Substitutions in a minibinder against a GntR family regulator

The target is a bacterial GntR family transcriptional regulator.

Target sequence: MNSFSEIAHKSGKEAGSQIMKFEVQDASPPIATELNLVTGEQVYYIKRLRFIEDNAAQLEETWMSVARFPDLTVAHMQKSKFSYIENECGIKIIGTFETFSPTFPTPEIASILRISPRDPILKIQTQAVDSNSIPLDYSLLYSNIFEFRVKYFFPR

Starting minibinder: KRRIVINIEARNPRDPGDGVEDDIIVDEDDVEDDEEGALEQLLAGFVRAMKKAKDDEEAREITQGFIKRLVYILRKVYGLLDVRIQVMYIYE

Every structure and effect described here comes from computational prediction, not measurement.

The first binder, bearing K to R at position 68 and Y to F at position 89, is predicted to engage the target far less tightly than the starting design, our initial baseline. In that design, K68 on helix 2 hydrogen-bonds to target Q58 and lies against L122 and F148. Y89 on strand 3 pairs its backbone with target T96 and hydrogen-bonds to E98. The variant has no reliable pose, and the two changes cannot be separated here.

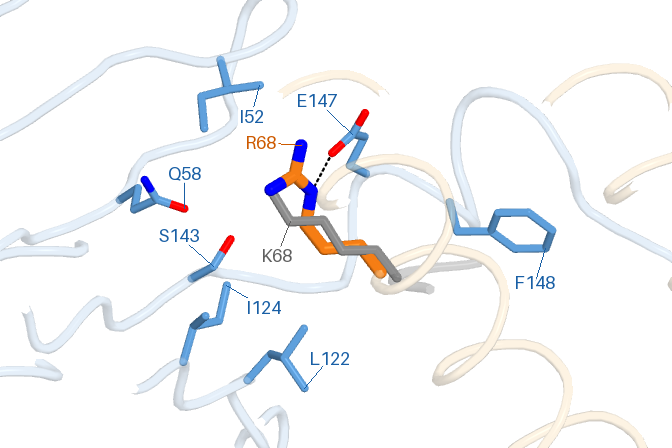
K to R at position 68 near target Q58, L122 and F148, with the old side chain gray, the new one orange and the target's residues blue. These views use one predicted model apiece and draw its polar contacts as dashes; the description keeps to bonds found in a majority of the models.

For the variant with A to F at position 38 and V to K at position 87, predicted affinity declines sharply, again without a trustworthy pose. A38 on helix 1 only grazes target P155, whereas V87 on strand 3 pairs with the backbone of target E98 and rests on F100. A charge may be unwelcome against that ring, though the added bulk at 38 could also matter.

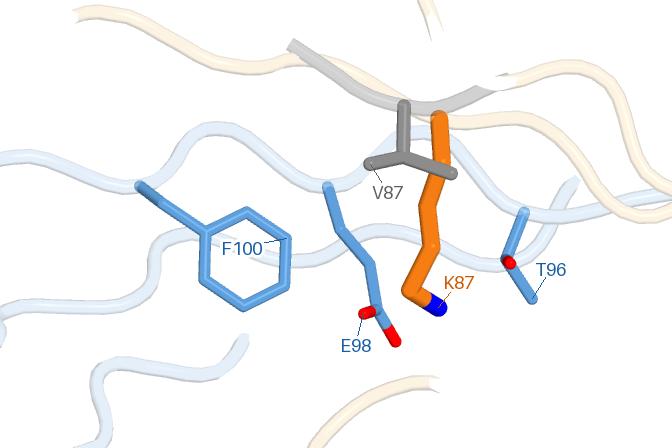
V to K at position 87, with target T96, E98 and F100.

Next come K to L at position 68, Y to Q at position 72 and R to I at position 84; modelled binding is greatly diminished. Besides K68, this replaces side chains that lie against target F154 (binder Y72) and T99 (binder R84). The complex is too uncertain to show which change matters.

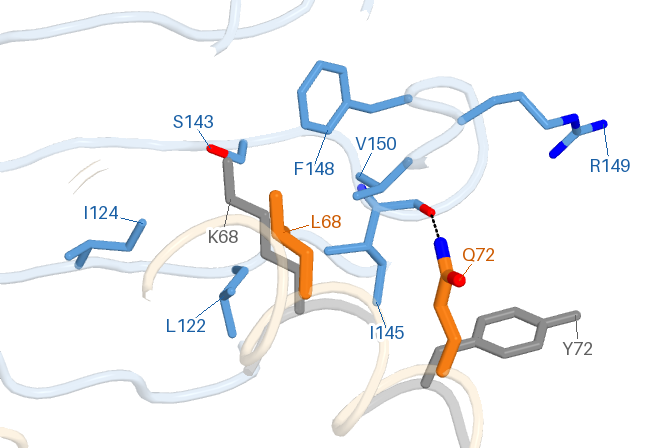
K to L at position 68 and Y to Q at position 72, with target L122, I145 and F148.

With K to R at position 68 alone, predicted association is on par with the baseline. The arginine gives up the hydrogen bond to target Q58 but lies along I52, L122 and F146, while binder Y72 shifts from target F154 to E147. The first variant's decline therefore seems to need the change at 89, alone or in combination. We keep K68.

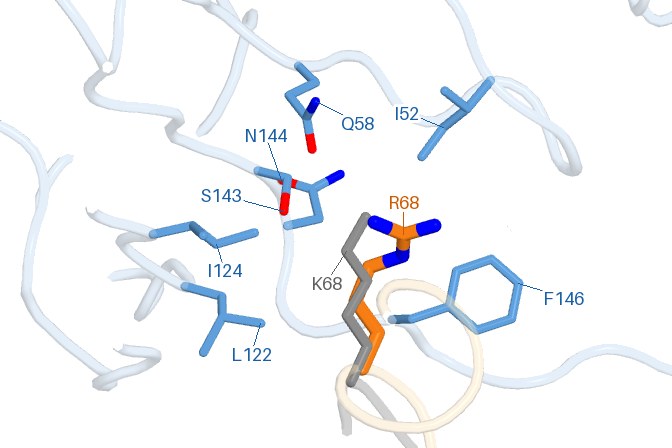
K to R at position 68, with target I52, Q58, L122 and F146.

The predicted effect of R to F at position 69, Y to K at position 72 and V to E at position 87 is much weaker binding, with no dependable pose. Binder R69 had no steady contact, but Y72 and V87 both lay against target phenylalanines. Putting charges there is a plausible cause, though neither substitution is isolated.

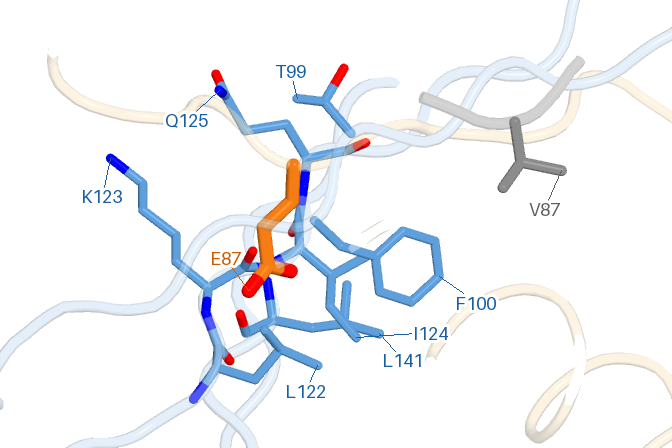
V to E at position 87, laid onto the earlier design's pose, with target F100, L122 and I124.

The binder bearing M to I at position 88 and Y to N at position 91 is predicted to hold the target less tightly than the baseline. I88 still touches target F97. In the loop after strand 3, Y91 covered target I93, I94 and G95; asparagine keeps the backbone bond to I94 and adds a hydrogen bond to the I93 backbone, but rests only on I94. Binder Y72 and V77 also lose target F154. I suspect the new polar contact is a poor trade for the ring, although position 88 may contribute.

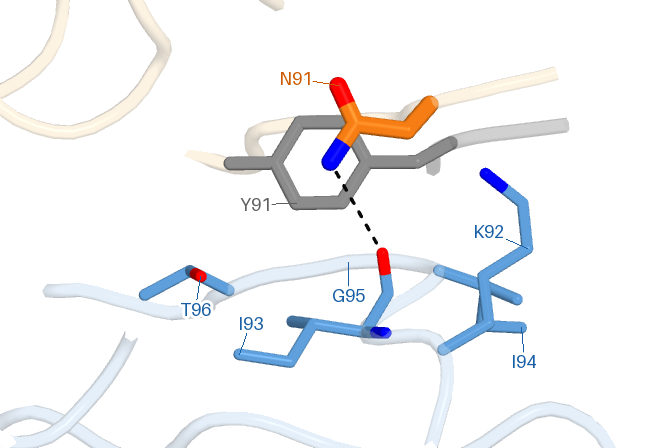
Y to N at position 91, with target I93, I94 and G95.

For the L to I variant at position 81, computed affinity falls steeply and the pose becomes unreliable. Binder L81, on strand 3, hardly reaches target P102, so the contacts do not explain this. The altered branching might disturb the binder's own packing.

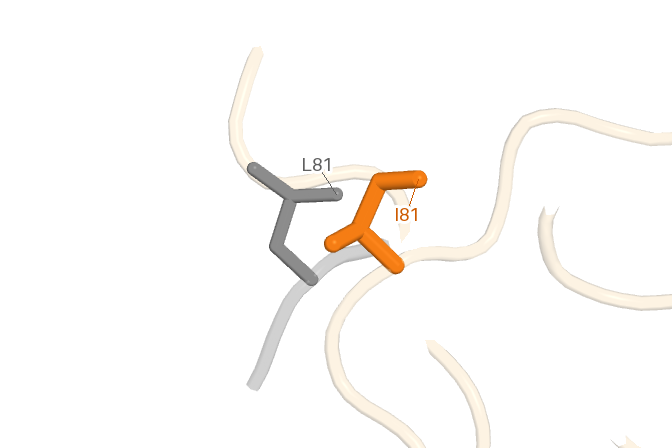
L to I at position 81, with no target residue near enough to be drawn.

With R to H at position 60, modelled binding is enhanced. On helix 2, the arginine lay against target F82; the histidine sits against E98 and hydrogen-bonds to it. A compact donor appears to suit this glutamate, already a partner of binder Q64 and Y89. Elsewhere, binder K76 gains target F146, V77 loses F154, and binder E58 comes near the like charge of target E6. This variant becomes the baseline.

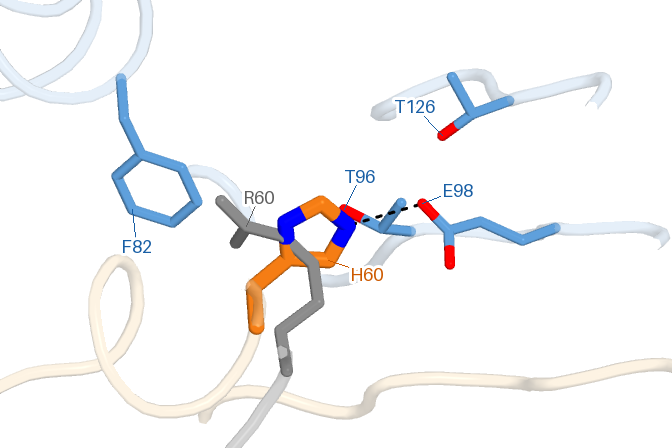
R to H at position 60, with target F82, T96 and E98.

For the binder carrying A to P at position 38, R to M at position 75 and Q to K at position 86, predicted association is favored over the baseline. Position 38 makes no steady contact before or after. M75 on helix 2 meets target P102 and F146 as the arginine did, but without a charge, which may suit those nonpolar partners. K86 only brushes target T99 and E98, where glutamine rested on T99, and binder R69 gains target R149. The credit cannot be divided, and all three are carried forward.

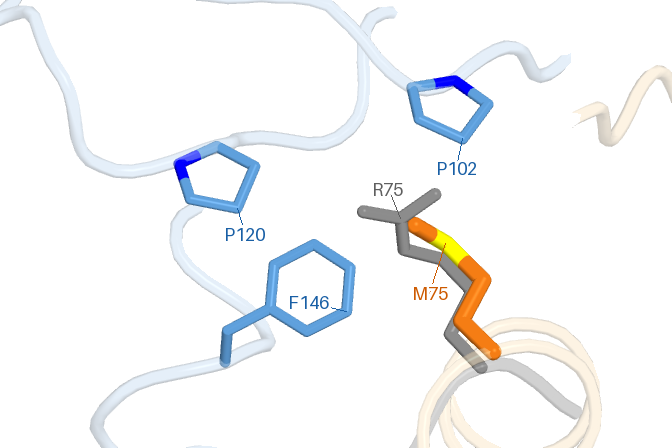
R to M at position 75, with target P102, P120 and F146.

The expected effect of I to L at position 85 is much weaker binding. Yet this strand 3 residue keeps both its backbone bond and its packing with target F100. Binder V83 loses target P102 and Q64 trades packing on E98 for F100, but such shifts hardly explain the size of the drop. Perhaps the strand needs the β-branched isoleucine, which stays.

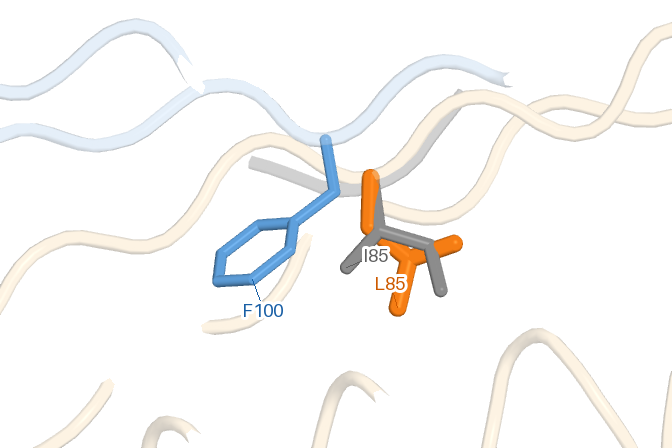
I to L at position 85, with target F100.

The binder bearing Y to L at position 89 and Y to F at position 91 is predicted to engage the target more tightly than the baseline. L89 keeps the backbone bond to target T96 but gives up the tyrosine's packing and its hydrogen bond to E98. F91 retains target F82, I93, I94 and G95 and adds T96, consistent with a ring mattering more here than a hydroxyl. Binder H60 also reaches T96 and K86 settles on T99, while I85 loses its packing on F100. The bond from Y89 to E98 is apparently dispensable, at least with H60 present. Both substitutions enter the baseline, their separate shares unknown.

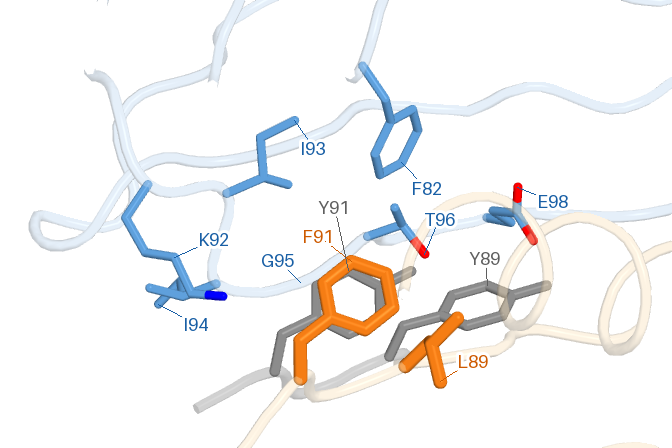
Y to F at position 91 and Y to L at position 89, with target F82, I94, T96 and E98.

For the K to S variant at position 68, predicted affinity holds steady. The lysine bonded to target Q58 and lay against L122, I145 and F153; serine only skims this region. Binder E61 gains a salt bridge to target R50, and Q64 and V71 gain packing, perhaps offsetting this and the contacts lost by K76 and V83. As with arginine, the bond to Q58 looks expendable. The baseline is unchanged.

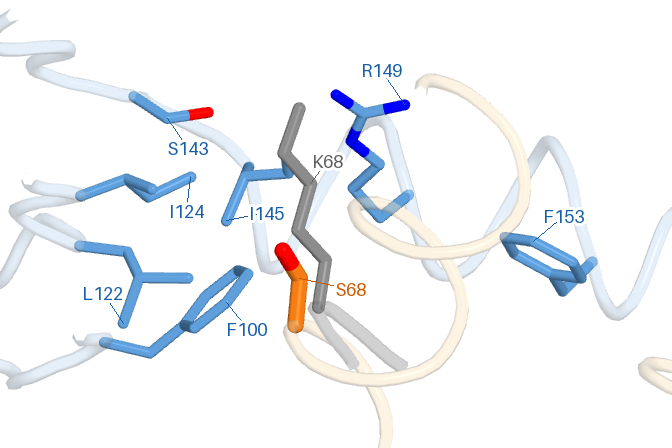
K to S at position 68, with target L122, I145 and F153.

With L to H at position 89, modelled binding is preserved. Both residues make just the backbone bond to target T96, so in this background the main chain seems to do the work. We keep L89.

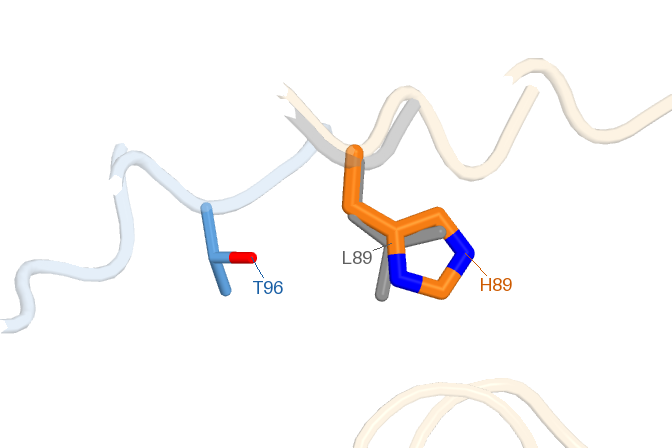
L to H at position 89, with target T96.

For the binder carrying E to R at position 57, Q to R at position 64 and M to L at position 75, all on helix 2, predicted association is strongly disfavored. R64 looks well placed, turning the hydrogen bond to target E98 into a salt bridge and reaching F100 and T126. L75 keeps target P102 and F146, and Y72 regains F154. R57 still bonds to target S80 but loses F82, and neighboring binder D56 loses its salt bridge to target K92. Reversing a charge near that lysine may be the cost, but this is not isolated.

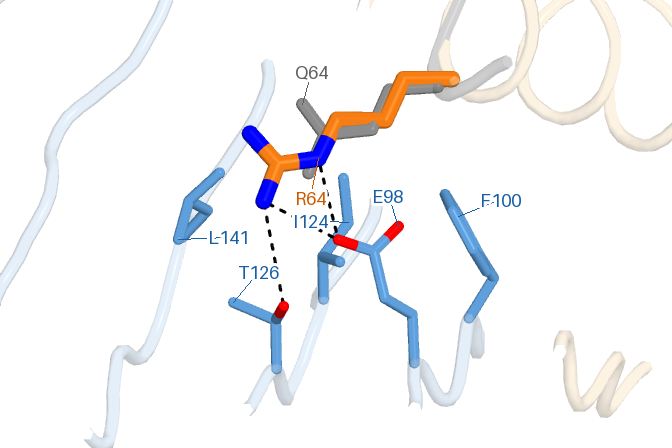
Q to R at position 64, with target E98, F100 and T126.

The likely effect of Q to R at position 64 with M to R at position 88 is that predicted binding gets neither stronger nor weaker. R64 again forms a salt bridge with target E98, now lying against F100, I124 and L141, and R88 rests on F97 as methionine did. Unless these changes cancel, R64 is tolerated, which points to position 57 or 75 in the preceding variant. Neither substitution is adopted.

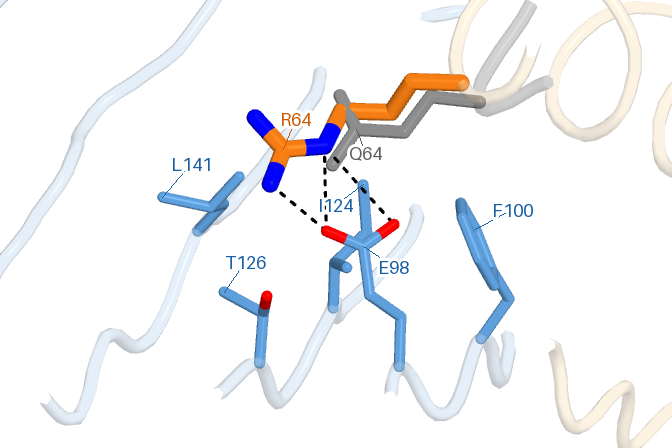
Q to R at position 64, with target E98, F100, I124 and L141.

The best design overall carries P38, H60, M75, K86, L89 and F91. It is predicted to bind far better than the starting design, with a confidently modelled interface.

Final minibinder: KRRIVINIEARNPRDPGDGVEDDIIVDEDDVEDDEEGPLEQLLAGFVRAMKKAKDDEEAHEITQGFIKRLVYILMKVYGLLDVRIKVMLIFE

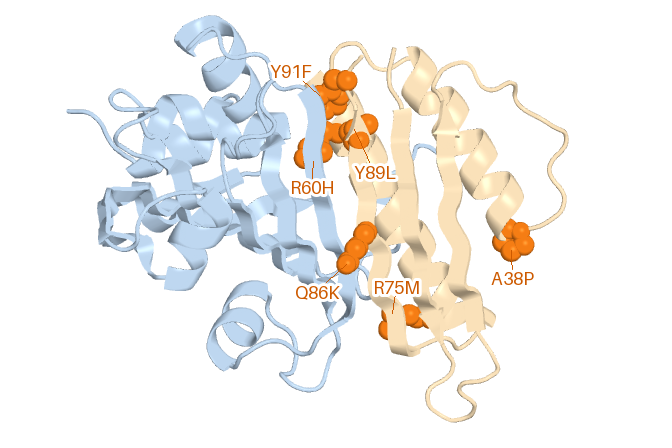
The whole final complex, with the target pale blue, the binder pale orange and side chains that differ from the start as orange spheres.

The predictions favor a binder that pairs its backbone with the target's exposed strand, binder positions 85, 87, 89 and 91 meeting target F100, E98, T96 and I94. They favor isoleucine at 85, a nonpolar residue such as valine at 87, and an aromatic ring at 91 to cover target F82 and I93 through T96. On helix 2, they favor hydrogen-bond donors for target E98, namely H60 and Q64, and hydrophobic or aromatic side chains at 67, 71, 72 and 75 against target F100, L122, I145, F146 and P102. Positions 68, 88 and 89 tolerate some variety. The changes to avoid are leucine at 85 and isoleucine at 81 and, on the less certain evidence of combined substitutions, a charge at 87, loss of the ring at 72 or 91, and a positive charge at 57.